The target is an HPr family phosphocarrier protein from Coprococcus catus.

Target sequence: MISAQVTIHTPHGLHLRPAGELAEEALKYRCRVSLAHGDKEISAKSLLGILSLCIRQDTEITVVCDGMDEQEALEGMVQFIEHL

Starting nanobody, numbered sequentially along the chain: QVQLVESGGGLVQAGGSLRLSCAASGSTSSIYNMGWYRQAPGKQRDFLAVITKSGTTGYADSVKGRFTISRDNAKNTAYLQMNSLKVEDTAVYYCAAKDLFERTYRYWGQGTQVTVSS

In silico complex, binder last:
């Protein structure tokens, strides 16, 4: 299990479009990919899960990856978020 | 071509600290990720930590809170501060680097031995 903290810079946070793109990125990986903020942790492969976090611009979240391809997943998710 | 050179390894007693350095040279402008790995005899190479060019860090759960990765982009150097070292941290430690669009780490150092004695 590995994790990274990243900041969401998109103008409306993880609203419908960036949330959908993030879920599509997460679905490329076999391992569990989760997003955590505050006391909530949800699957990054679930659009509705991502939207439920209600992440605003300039909010820090934690990406958690656990499984066979966890390193590729963490680096891919971080890279994707940094270039949204 | 990129060359990576690790330094700072050695022998340390359990509970001690070491700071590893990884200096990158050559065509370094395209490097985005720098990471640290280790390999103990008879084991697979384990991921420890990664840092991106923008400063985002990621850690294996097994070292989170004890190890800290950092980098100096002006010097093209990554660091691994290792605190509260345990005998099970004994391994060869490797620095690795890759470009933004690469899926795998292309550049690897020779490795530096870290030995933790009780």
């Amino acid at each position: 299990m590995i994790s990274a903290q990243v900041t969401i810079h998109t103008p409306h946070g993880l609203h419908l479009r960036p949330a959908g793109e993030l879920a599509e990125e997460a679905l490329k990986y076999r391992c569990r990919v989760s997003l955590a903020h505050g006391d909530k942790e949800i699957s990054a492969k679930s659009l509705l899960g991502i939207l439920s976090l209600c992440i605003r611009q300039d909010t820090e979240i934690t990406v958690v990856c656990d499984g066979m391809d966890e390193q590729e997943a963490l680096e891919g998710m971080v890279q994707f978020i940094e270039h949204l | 071509q990129v060359q990576l050179v690790e330094s700072g390894g050695g022998l340390v007693q359990a509970g001690g600290s070491l700071r590893l350095s990884c200096a990158a040279s050559g065509s370094t402008s395209s490097i985005y990720n720098m990471g640290w790995y280790r390999q103990a005899p008879g084991k697979q190479r384990d991921f420890l930590a990664v840092i991106t060019k923008s400063g985002t860090t990621g850690y294996a759960d097994s070292v989170k809170g004890r190890f800290t990765i950092s980098r100096d982009n002006a010097k093209n150097t990554a660091y691994l501060q290792m605190n509260s070292l345990k005998v099970e941290d004994t391994a060869v430690y490797y620095c690795a680097a890759k470009d933004l669009f690469e899926r795998t780490y292309r550049y690897w150092g020779q490795g530096t031995q870290v030995t933790v004695s009780s």

All structures and binding effects described here come from computation rather than measurement.

## Variant 1: Y105W

Once Y105W is introduced, the nanobody becomes a far weaker predicted binder. In CDR3, Y105 rests against target E75 and hydrogen bonds to it. Tryptophan yields no reliable model of the complex, perhaps because it is bulkier and lacks the hydroxyl. The starting sequence remains the working design.

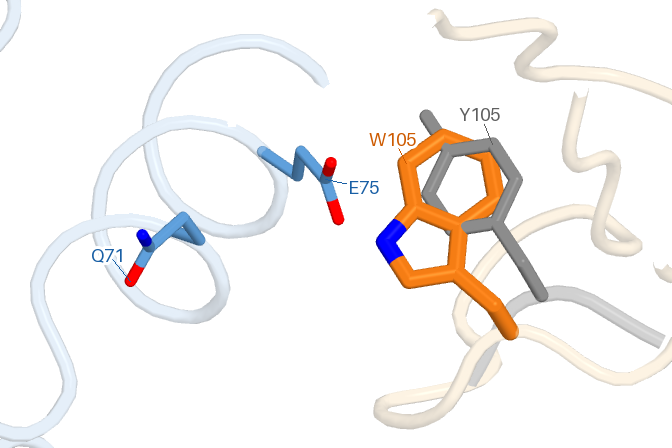
Y105W near target Q71 and E75, with the old side chain gray, the new one orange and target residues blue. Each close-up shows one of several predicted models, with close polar atoms joined by dashes; only those that persist from model to model count as bonds in the text.

## Variant 2: G58N

Compared with the working design, the binder carrying G58N shows a loss of predicted affinity. G58 in CDR2 only grazes target S3, A4 and L74. Asparagine packs against L74, but framework Y37 loses its hydrogen bond and packing with target Q71, and framework F47 leaves target I2. A side chain here may wedge the partners apart, and glycine stays.

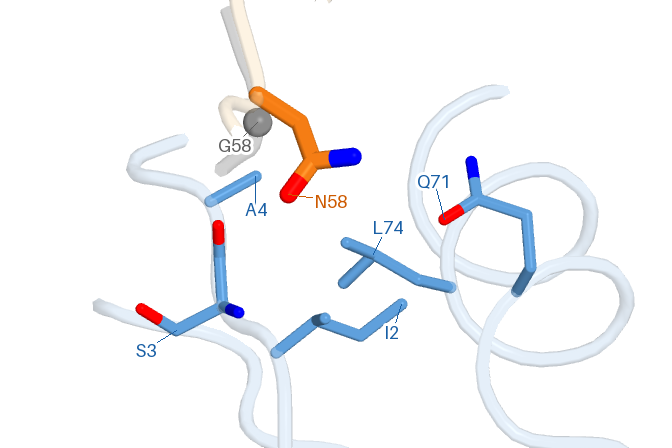
G58N with target I2, S3, A4, Q71 and L74.

## Variant 3: K98Q

Predicted affinity for the K98Q variant goes down. K98 in CDR3 forms a salt bridge with target E75, which neutral glutamine hardly reaches. Binder Y105 also loses its hold on E75. New bonds to that glutamate from binder Y37 and R106 apparently do not compensate, so lysine is retained.

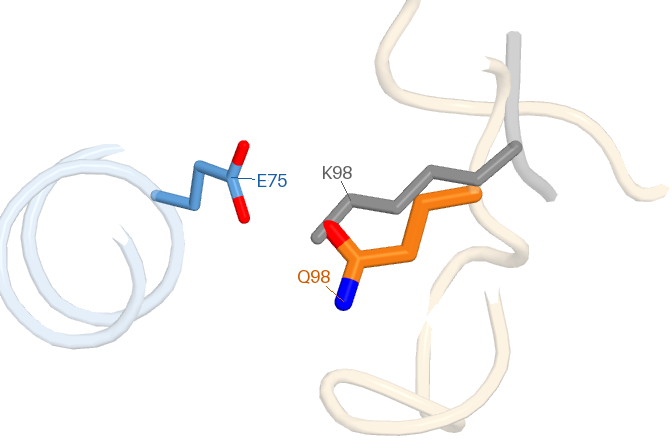
K98Q with target E75.

## Variant 4: N33R

With N33R in place, predicted binding becomes far weaker. N33 in CDR1 lightly touches target E75. Although arginine could in principle pair with that glutamate, no dependable bound structure emerges. The long side chain may not fit, and the change is discarded.

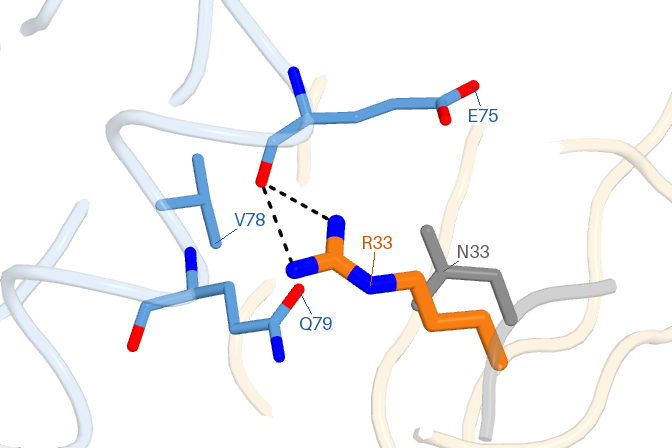
N33R with target E75, V78 and Q79.

## Variant 5: Y32W

The binder carrying Y32W shows essentially no change in predicted affinity. Y32 in CDR1 hydrogen bonds to target E82 and lies against target H83. Tryptophan only brushes both, and binder T52 loses its own bond to E82. These contacts seem to contribute little overall, and the change is not adopted.

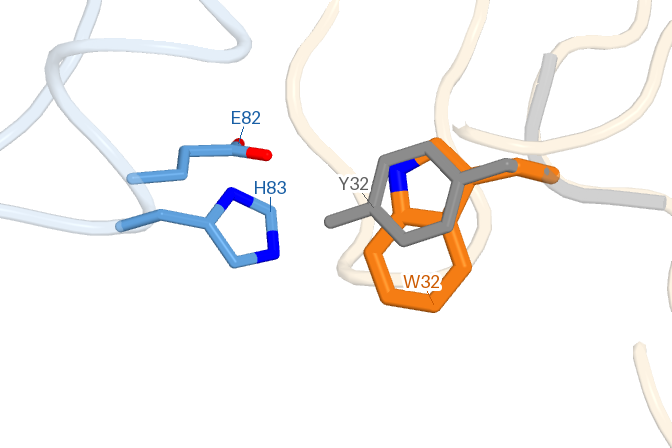
Y32W with target E82 and H83.

## Variant 6: Y59F

Predicted affinity for the Y59F variant stays about the same. Y59 in CDR2 forms a backbone-to-backbone hydrogen bond with S3, on a target strand. Phenylalanine preserves that bond, suggesting that the hydroxyl is dispensable. Without a gain, tyrosine stays.

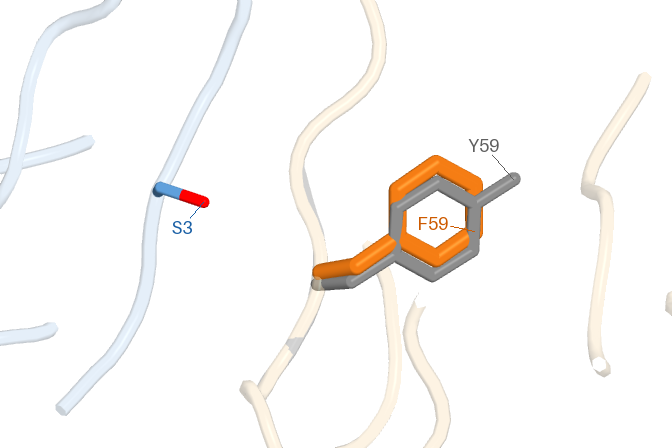
Y59F with target S3.

## Variant 7: T56E

Once T56E is introduced, the nanobody is predicted to bind far more weakly. T56 in CDR2 packs against V78 and hydrogen bonds to E82, both on a target helix. Glutamate gives no credible pose, plausibly because it brings negative charge beside both an acid and a hydrophobic residue. The change is dropped.

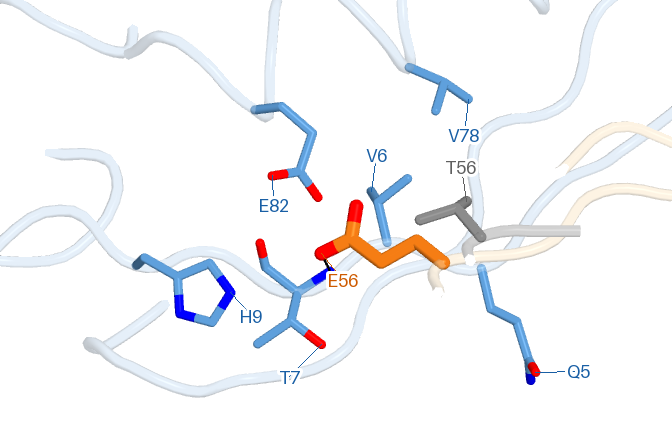
T56E with target Q5, V6, V78 and E82.

## Variant 8: K98N

Relative to the working design, the binder carrying K98N loses predicted affinity. Asparagine, like glutamine, replaces the salt bridge to target E75 with only a glancing contact. Both neutral amides fare worse than lysine, suggesting that its charge and reach matter. K98 remains.

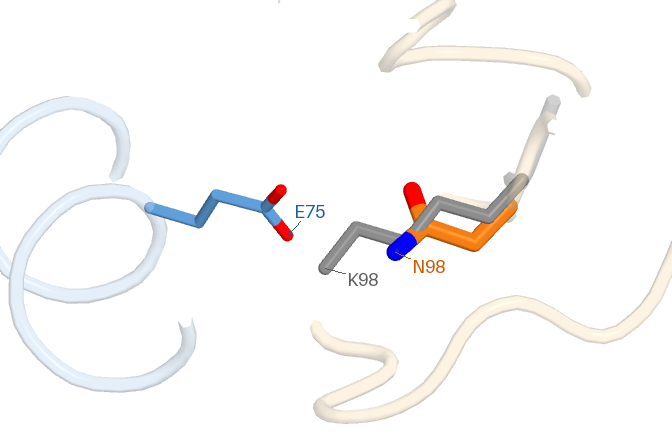
K98N with target E75.

## Variant 9: Y32N

Predicted affinity for the Y32N variant goes up sharply. Asparagine gives up the tyrosine's contacts with target E82 and H83 and makes no lasting ones of its own. Binder T52 also loses its bond to E82, and binder L100 leaves target Q79. The contacts do not explain the gain, though a smaller residue might let CDR1 settle more comfortably. Y32N enters the working design.

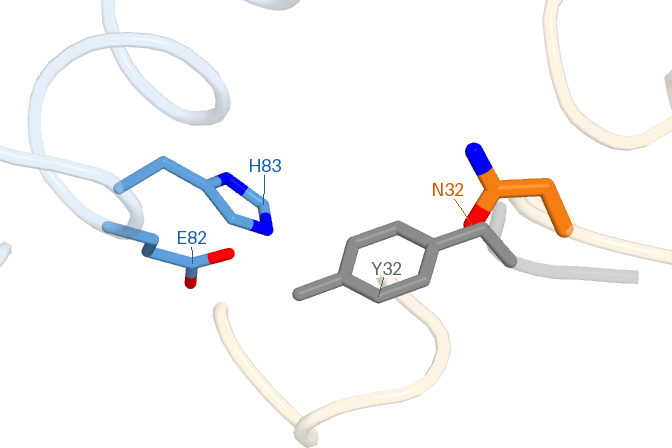
Y32N with target E82 and H83.

## Variant 10: T56L

Adding T56L makes the nanobody a much weaker binder in the model. Threonine's packing on target V78 and bond to target E82 give way to an uncertain pose. Leucine is uncharged, so its shape or missing hydroxyl may be responsible. Threonine is kept.

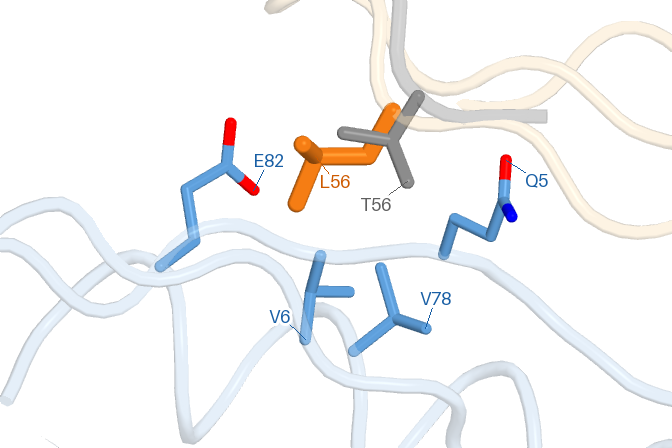
T56L with target Q5, V6, V78 and E82.

## Variant 11: T52F

Compared with the working design, the binder carrying T52F gains predicted affinity. By now, T52 in CDR2 only skims target V78 and E82. Phenylalanine packs against target E75 and V78, probably covering the valine and the nonpolar stem of the glutamate, a surface threonine is too short to fill. T52F joins Y32N in the working design.

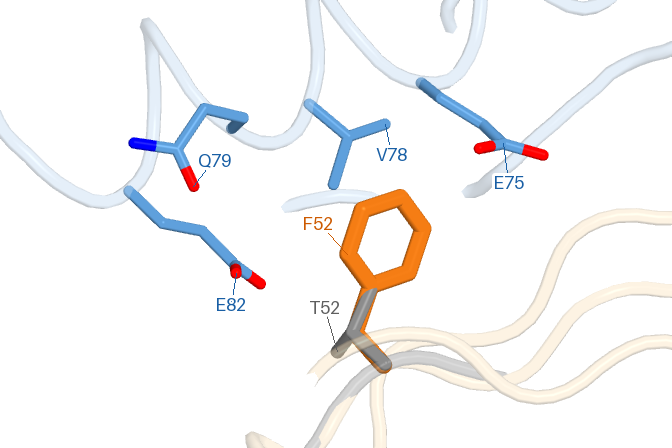
T52F with target E75, V78, Q79 and E82.

## Variant 12: T56I

Predicted affinity for the T56I variant is about unchanged. Isoleucine keeps the packing on target V78 and replaces the hydrogen bond to target E82 with packing, so the hydroxyl is not essential here. Like threonine, and unlike leucine or glutamate, it branches at the beta carbon, which may suit the site. However, those two were tested before F52 was present, so the comparison is imperfect. T56 stays.

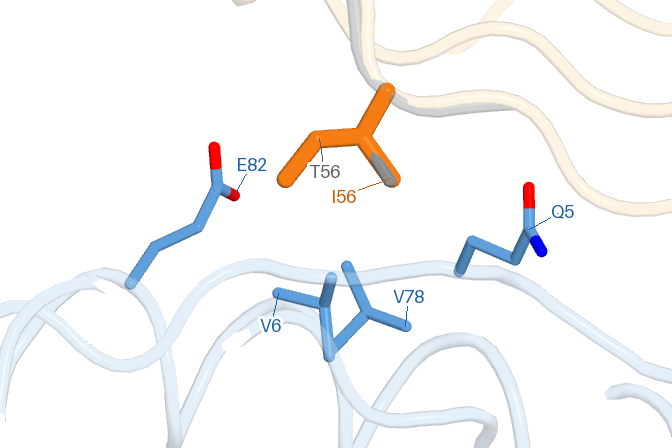
T56I with target Q5, V6, V78 and E82.

## Variant 13: T57G

Once T57G is introduced, the nanobody becomes a tighter predicted binder. Position 57 in CDR2 has only faint contact with target S3, A4 and Q5, both before and after, so the contacts offer no explanation. Glycine's flexibility may help the backbone fit alongside this strand. T57G is carried forward.

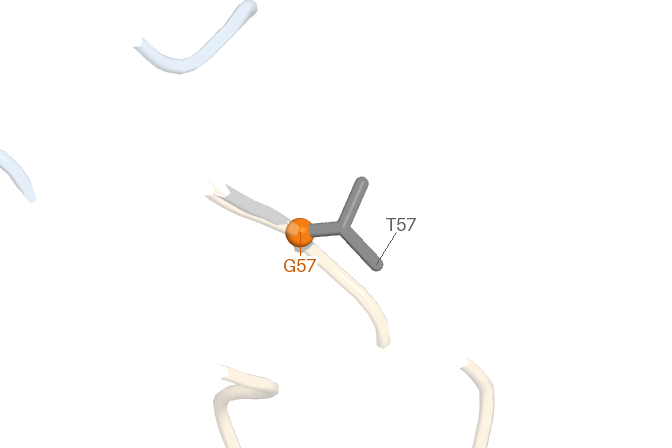
T57G, with no target residue close enough to be drawn.

## Variant 14: T56I

Against the working design that now includes G57, the binder carrying T56I again shows no clear change in predicted affinity. Isoleucine packs against target V6 as well as V78 and E82. The wider contact may simply offset the lost hydrogen bond to E82, and threonine remains.

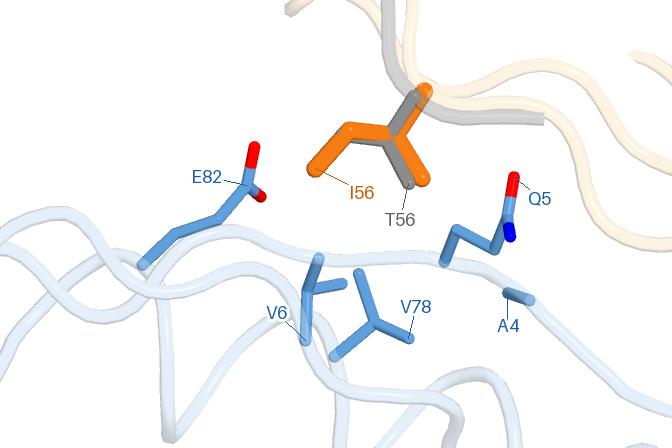
T56I with target A4, Q5, V6, V78 and E82.

## Variant 15: Y59S

Predicted affinity for the Y59S variant falls. Serine keeps the backbone bond to target S3, and binder L100 regains contact with target Q79, so no lost contact accounts for the decline. Since phenylalanine was tolerated earlier, the ring may support the binder's own local structure. The change is set aside.

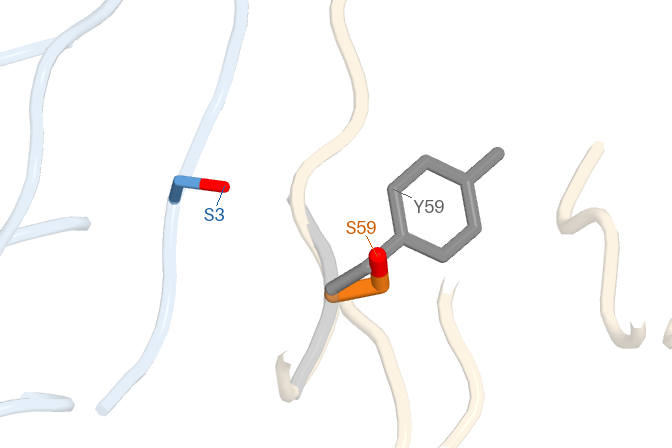
Y59S with target S3.

## Variant 16: Y59W

With Y59W introduced, the nanobody becomes a weaker predicted binder. Tryptophan retains the backbone bond and adds packing against target S3, A4 and Q5. Binder L100 again reaches target Q79, but binder V50 loses its packing on target E75. The larger ring may shift the binder on the helix, so more local contact need not mean a better fit. Y59 is retained.

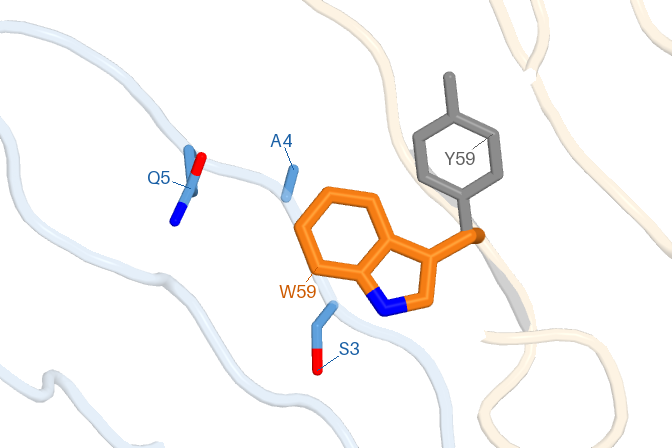
Y59W with target S3, A4 and Q5.

## The resulting design

The best design carries Y32N+T52F+T57G. Its predicted binding is far better than that of the starting nanobody, and its interface is modelled with confidence.

Final sequence: QVQLVESGGGLVQAGGSLRLSCAASGSTSSINNMGWYRQAPGKQRDFLAVIFKSGTGGYADSVKGRFTISRDNAKNTAYLQMNSLKVEDTAVYYCAAKDLFERTYRYWGQGTQVTVSS

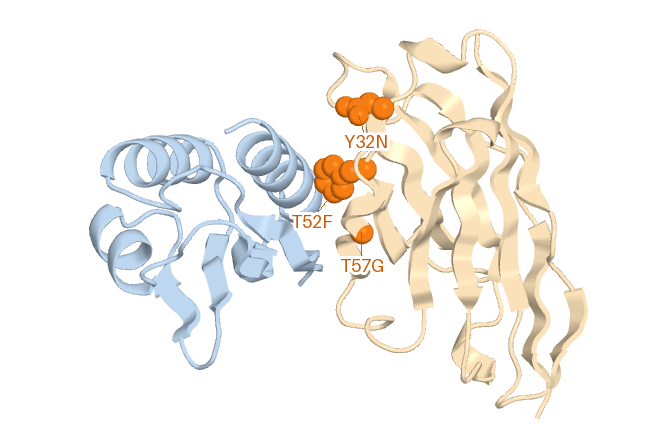
The whole final complex, with the target pale blue, the binder pale orange and side chains that differ from the start as orange spheres.

## What this target wants

The predictions favor a binder that grips both the target's acidic helix and its N-terminal strand. On the helix, target E75 is central, taking a salt bridge from binder K98, hydrogen bonds from N33 and Y105, and packing from V50, F52 and Y105. Binder R103 pairs with target E72, Y37 bonds to target Q71, and S54 and T56 bond to target E82. At the target's N terminus, binder Y59 and D61 form backbone bonds to S3 and M1, while K64 bonds to S3 and F47 covers I2.

The preferred binder side chains are lysine at 98, tyrosine at 105, phenylalanine at 52 over target V78, and beta-branched threonine or isoleucine at 56. Position 59 appears to suit a single aromatic ring. Elsewhere, the predictions favor small residues: asparagine at 32 and 33, and glycine at 57 and 58. They disfavor neutral amides at 98, glutamate or leucine at 56, serine at 59, and added bulk at 33, 58, 59 or 105, even where a larger residue offers new contacts.